# Substitutions in a minibinder against MJ0241

The target was the uncharacterized protein MJ0241 from Methanocaldococcus jannaschii.

Target sequence: MKVVGLTKKIMEHLKEPITIKELAKKLNMHPKNLDVKIRVLRDLGLVETKKGRNGGVRLTKEGLYLLEKGEITLGSLKLQIVAKDRIGLLADITSRISKIGGNITSTVLEREGDEVIIYLVVENVDKDEIKNTLEDVVEKISILW

Starting binder sequence: EEIDEEDAEFMIQLLEIRLQRLRRSGVSPDDRVVRRAARKIAMVFFGGDEDNELVRYLKRRARRYLRRIQ

Nothing here was measured in an experiment: all structures and effects on binding were predicted by computation.

1. Tyrosine in place of the binder's Asp7 was computed to be unfavorable. Asp7, in helix 1, had formed a salt bridge with target Lys37, which a neutral ring cannot replace. The new complex could not be modelled reliably, so the missing charge is only a likely cause. The starting design remained the incumbent.

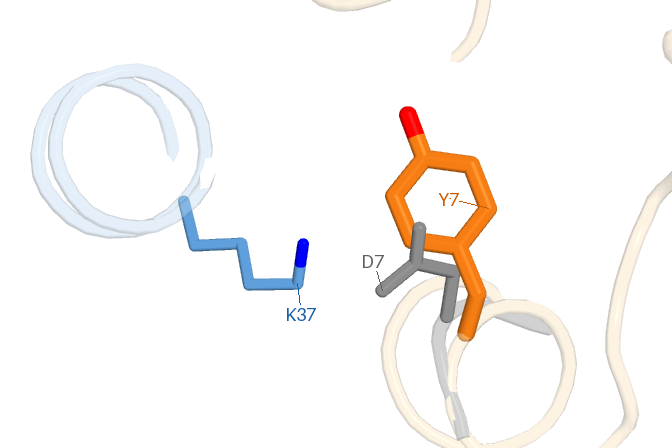
Tyrosine in place of Asp7 near target Lys37, with the old side chain gray, the new one orange and the target residue blue. Throughout, dashed lines are the polar contacts of just the one model drawn; only those that persist from model to model count as bonds in the text.

2. Serine in place of the binder's Gln13 and alanine in place of Gln20 gave a predicted loss. From helix 1, Gln13 had hydrogen-bonded to target Thr7 and the backbone of Lys2 and Val4, while Gln20 lay against target Ile72. The shorter side chains probably could not reach these partners, although the resulting pose was uncertain.

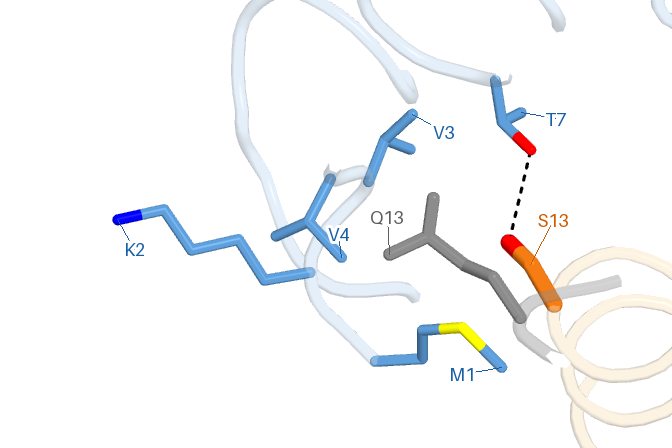
Serine in place of Gln13, with target Met1 through Val4 and Thr7.

3. A design with histidines in place of Gln20 and Arg21 and glutamine in place of Lys40 was computed to be unfavorable. The first two had touched target Ile72, with Arg21 also hydrogen-bonding to the target backbone at Leu44 and Thr73. Lys40, in helix 2, had a salt bridge to target Asp43 that glutamine cannot form. No dependable pose emerged to show which substitution mattered.

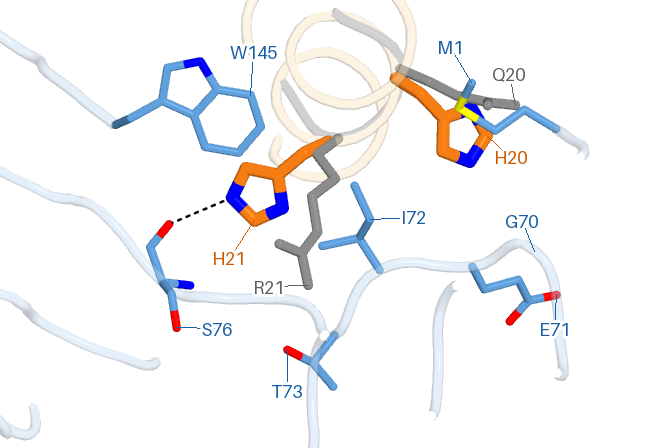
Histidines in place of Gln20 and Arg21, with target residues including Met1, Ile72 and Thr73.

4. Glutamine in place of the binder's Phe10, histidine in place of Arg24 and valine in place of Tyr65 produced a large predicted loss. Phe10 had rested against target Thr7, Lys37 and Leu41, Arg24 against target Ile72 and Leu74, and Tyr65 against target Met1. Removing aromatic rings plausibly cost nonpolar packing, but the altered binder could not be placed with confidence.

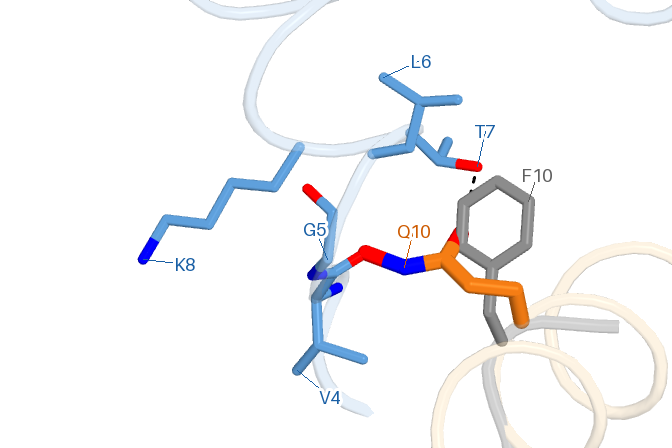
Glutamine in place of Phe10, with target Val4 through Lys8.

5. Glutamates in place of the binder's Gln13 and Gln20, with serine in place of Leu14, brought a predicted gain. Glu13 kept hydrogen bonds to target Thr7 and the Val4 backbone, lost the one to Lys2, and added packing against Val3. Glu20 still met target Ile72. Leu14 had covered target Val40, Leu41 and Leu44, whereas serine only grazed Val40 and Leu44, and binder Phe10 now reached Val40. A carboxylate accepts hydrogen bonds well from hydroxyls and backbone amides, which may suit position 13, though no substitution was isolated. This design became the incumbent.

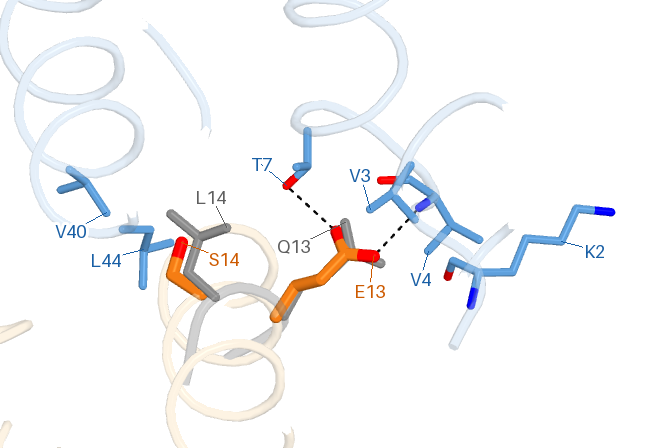
Glutamate in place of Gln13 and serine in place of Leu14, with target residues including Val4, Thr7, Val40 and Leu44.

6. With methionine in place of Ile17 and tryptophan in place of Ser25, the design was computed to be strongly unfavorable. Ile17 had sat among target Met1, Leu44, Leu46 and Leu66, while Ser25 touched target Leu74 and hydrogen-bonded to Asn124. Flexible methionine may have fitted that hydrophobic patch poorly, or tryptophan may have been too bulky. The model was too uncertain to say.

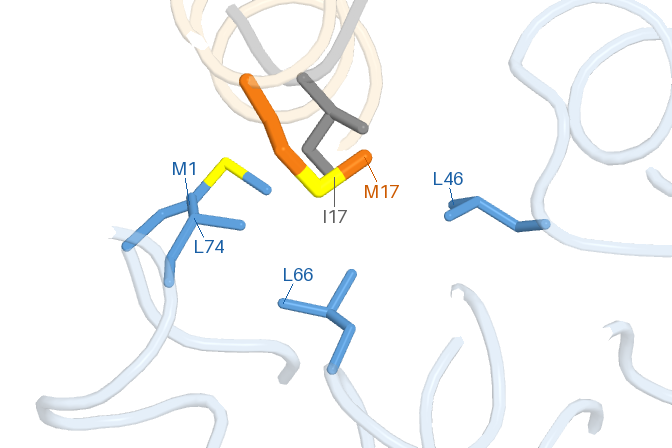
Methionine in place of Ile17, with target Met1, Leu46, Leu66 and Leu74.

7. Phenylalanine in place of the binder's Ser14 and leucine in place of Val27 led to a large predicted loss. Ser14 had only brushed target Val40 and Leu44, as the loop residue Val27 had target Gly101. A ring at position 14 might have crowded the interface, but there was no trustworthy pose to confirm this.

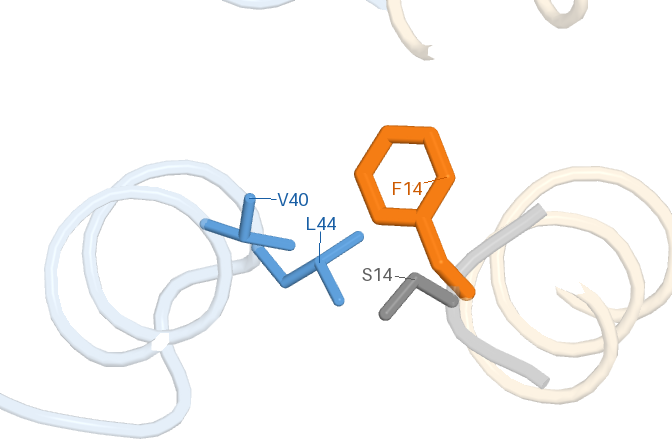
Phenylalanine in place of Ser14, with target Val40 and Leu44.

8. Tyrosine in place of the binder's Glu13, tryptophan in place of Arg24 and leucine in place of Ser25 left predicted binding about unchanged. Tyr13 hydrogen-bonded to the target backbone at Met1 and Lys2, giving up the bonds to Val4 and Thr7. Trp24 lay on target Leu74 rather than Ile72, and Leu25 traded a hydrogen bond to target Asn124 for packing against Ile143 and Trp145. Binder Ile17 lost target Leu46. These exchanges may have cancelled, and the incumbent stayed.

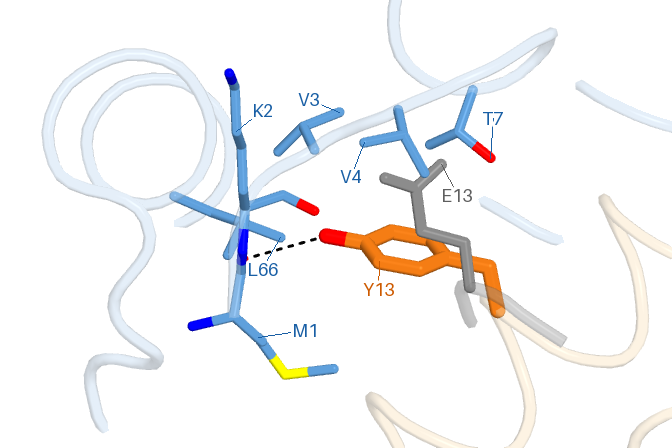
Tyrosine in place of Glu13, with target Met1 through Val4, Thr7 and Leu66.

9. Arginine in place of the binder's Lys40 was computed to be favorable. Both side chains formed a salt bridge from helix 2 to target Asp43, so the contacts alone did not explain the difference. Arginine's flat guanidinium group may meet a carboxylate with better geometry than lysine's amine. The substitution was carried forward.

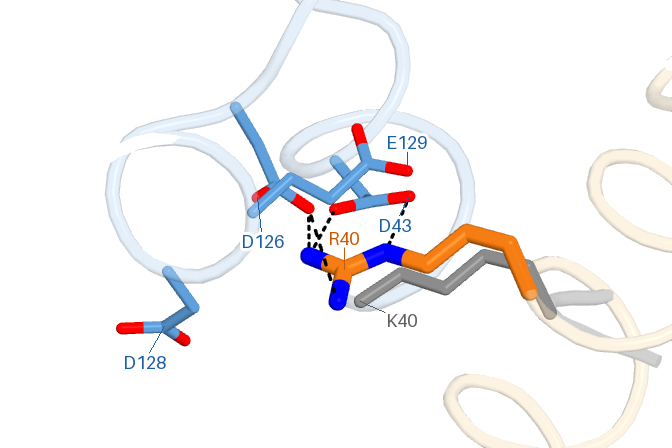
Arginine in place of Lys40, with target Asp43, Asp126, Asp128 and Glu129.

10. Valine in place of the binder's Ile17, threonine in place of Arg36 and tyrosine in place of Val44 were computed to be roughly neutral. Val17 kept target Met1 but exchanged Leu46 and Leu66 for Leu44 and Ile72. Tyr44 preserved packing against target Arg39, Val40 and Asp43 and added a hydrogen bond to Asp43. Position 36 had no lasting contact either way. The target appeared to tolerate these alternatives, but none was kept.

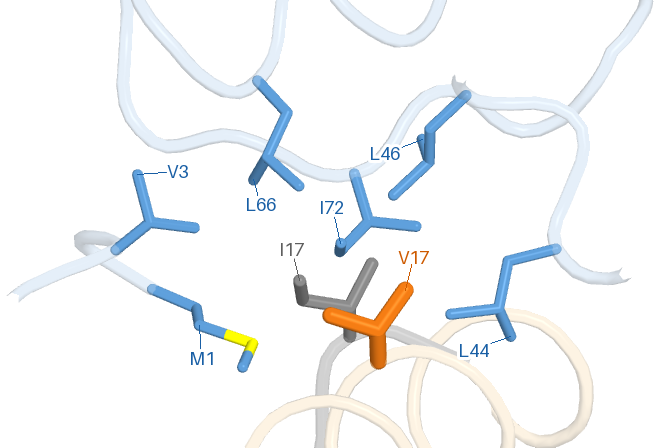
Valine in place of Ile17, with target residues including Met1, Leu44, Leu46, Leu66 and Ile72.

11. Tyrosine in place of the binder's Phe45 made no appreciable predicted difference. The ring, in helix 2, still lay against target Val36 and Val40, and the residue gained a hydrogen bond to Lys37. Elsewhere, binder Arg18 lost its salt bridge to target Asp43. The packing common to both rings probably mattered more than the hydroxyl, and phenylalanine was retained.

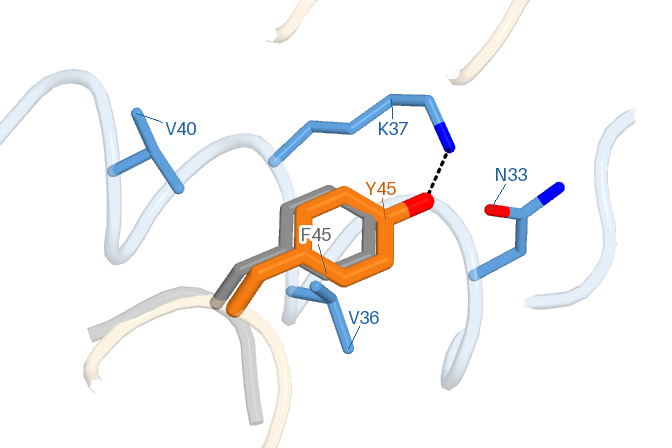
Tyrosine in place of Phe45, with target Asn33, Val36, Lys37 and Val40.

12. Isoleucine in place of the binder's Arg21 and threonine in place of Asp30 yielded a large predicted gain. Ile21 gave up arginine's hydrogen bond to the target Leu44 backbone but stayed against Ile72. Binder Ile17 picked up target Leu44, and binder Phe45 picked up target Lys37. A compact nonpolar side chain may suit the surface around Ile72 better than a long charged one. Loop position 30 made no persistent contact before or after, though an indirect contribution cannot be excluded. Both substitutions entered the incumbent.

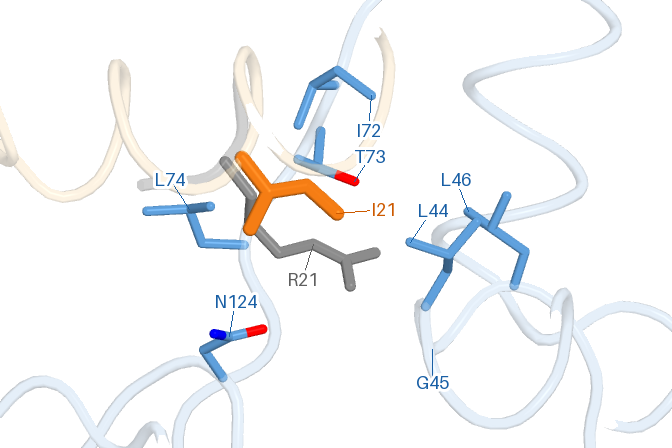
Isoleucine in place of Arg21, with target residues including Leu44, Leu46, Ile72 and Leu74.

13. Glutamate in place of the binder's Arg64 resulted in a predicted loss. Neither side chain engaged the target consistently from helix 3. Among the shifts elsewhere, binder Phe10 lost target Thr7 and binder Phe45 lost target Lys37, while binder Arg24 gained a salt bridge to target Glu71. The charge reversal presumably acted indirectly.

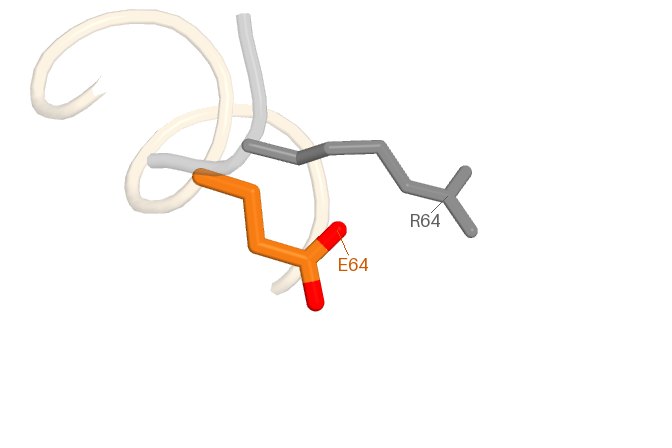
Glutamate in place of Arg64, with no target residue near enough to be drawn.

14. Alanines in place of the binder's Ser14, Ser25 and Arg67 left the prediction about level. Positions 14 and 25 only skimmed the target before and after, and position 67 had no stable partner, so there was probably little to lose. Binder Arg18 gained contact with target Trp145 but also approached the like charge of target Lys78. The incumbent stood.

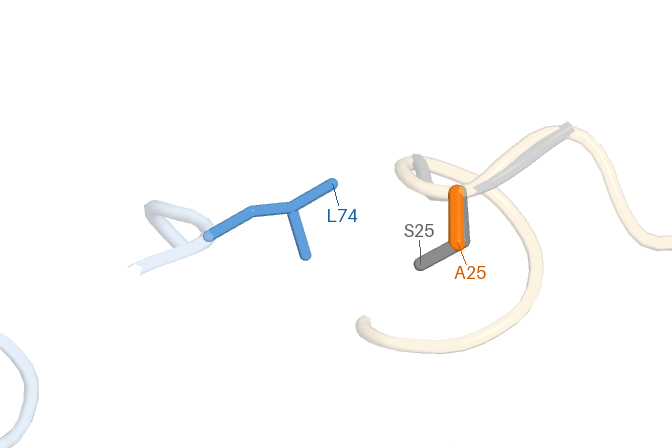
Alanine in place of Ser25, with target Leu74.

15. A design carrying valine in place of Ser14, tryptophan in place of Arg18 and isoleucine in place of Arg24 was computed to be strongly unfavorable. Val14 settled against target Val40 and Leu44, Trp18 stayed on target Leu44, and Ile24 touched target Ile72 without arginine's hydrogen bond to its backbone. Binder Glu13 also lost its bond to the target Val4 backbone. The added nonpolar bulk may have shifted helix 1 at the expense of these polar contacts.

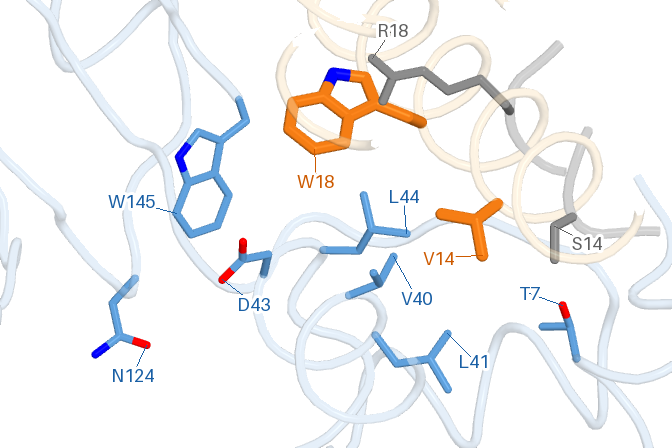
Valine in place of Ser14 and tryptophan in place of Arg18, with target residues including Val40, Asp43 and Leu44.

16. Alanine in place of the binder's Ser14 and serine in place of Glu53 came out as a predicted loss. Like serine, Ala14 scarcely reached target Val40 and Leu44, and position 53 in helix 3 had no regular contact. Binder Val44 lost its backbone hydrogen bond to target Arg39, and binder Phe45 lost target Lys37. Because Ala14 was tolerated in design 14, an indirect effect of Ser53 is plausible but unproven.

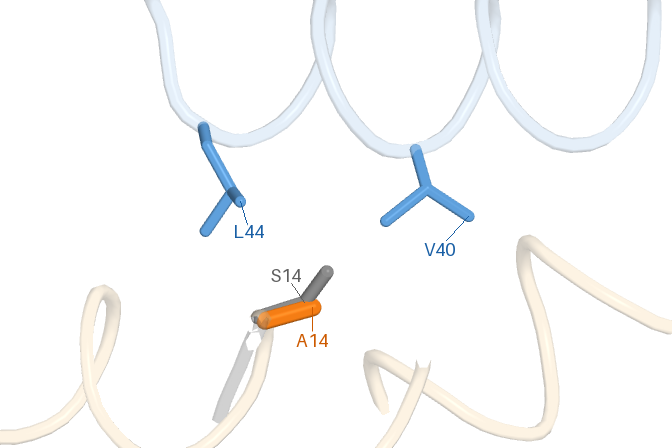
Alanine in place of Ser14, with target Val40 and Leu44.

17. Phenylalanine in place of the binder's Ile21 and glutamate in place of Ile41 had little net computed effect. Phe21 spread from target Ile72 onto Leu46 and Leu74, consistent with a site that accepts nonpolar side chains, while position 41 stayed marginal to the interface. Binder Arg24 exchanged its hydrogen bond to the target Ile72 backbone for one to Asn124. Neither substitution was adopted.

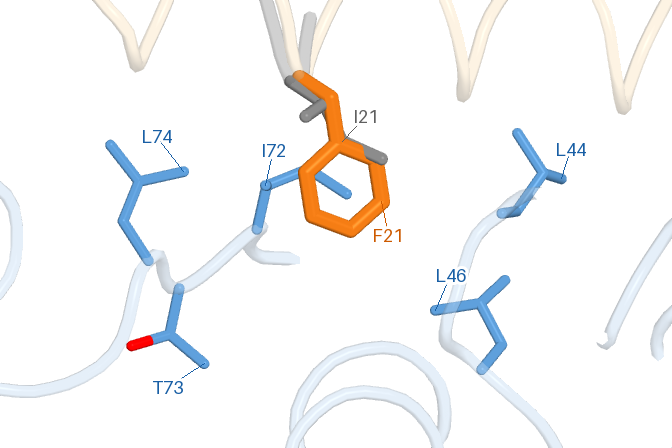
Phenylalanine in place of Ile21, with target Leu44, Leu46 and Ile72 through Leu74.

18. Valine in place of the binder's Phe10 and threonine in place of Arg18 caused a large predicted loss. Phe10 had spanned target Thr7, Lys37, Val40 and Leu41, and Arg18 had leaned on target Leu44. Both replacements are shorter and beta-branched, which could reduce packing and weaken helix 1, although no reliable arrangement of the complex was found.

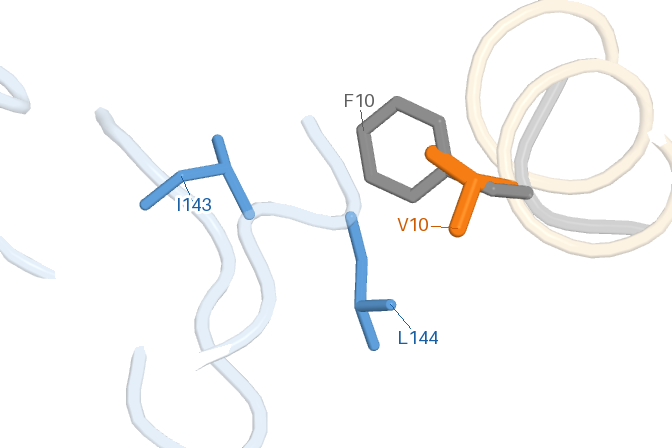
Valine in place of Phe10, with target Ile143 and Leu144.

Design 12 was the best overall, a large predicted gain over the start. It carried Glu13, Ser14, Glu20, Ile21, Thr30 and Arg40, and its interface was modelled with confidence.

Final binder sequence: EEIDEEDAEFMIESLEIRLEILRRSGVSPTDRVVRRAARRIAMVFFGGDEDNELVRYLKRRARRYLRRIQ

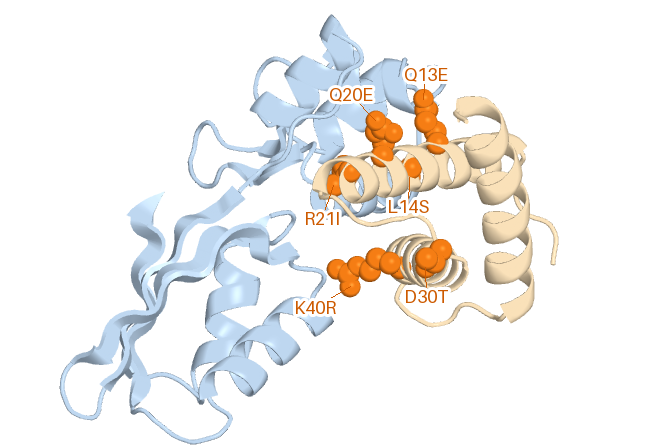
The final complex, with the target pale blue, the binder pale orange and the side chains that differ from the start as orange spheres.

The predictions favored a binder that covered the target's hydrophobic surface with nonpolar side chains. These were an aromatic ring at position 10 against target Val40 and Leu41, a branched aliphatic residue at 17 among target Met1, Leu44, Leu46 and Leu66, and a hydrophobic residue at 21 on target Ile72. In helix 2, Val44 and Phe45 covered the region of target Val36 and Val40, and tyrosine was tolerated at either position.

Around this core, the favored polar residues were glutamate at 13 for target Thr7 and the Val4 backbone, aspartate at 7 for target Lys37, and arginine at 40 for target Asp43. Only the last two preferences rested on single substitutions. Position 14 was small in the best design.

The predictions argued against tyrosine at 7 and a charge reversal at 64. On the weaker evidence of combined substitutions, they also disfavored removing the ring at 10, shortening 13, using methionine at 17, and adding nonpolar bulk at 14 and 18.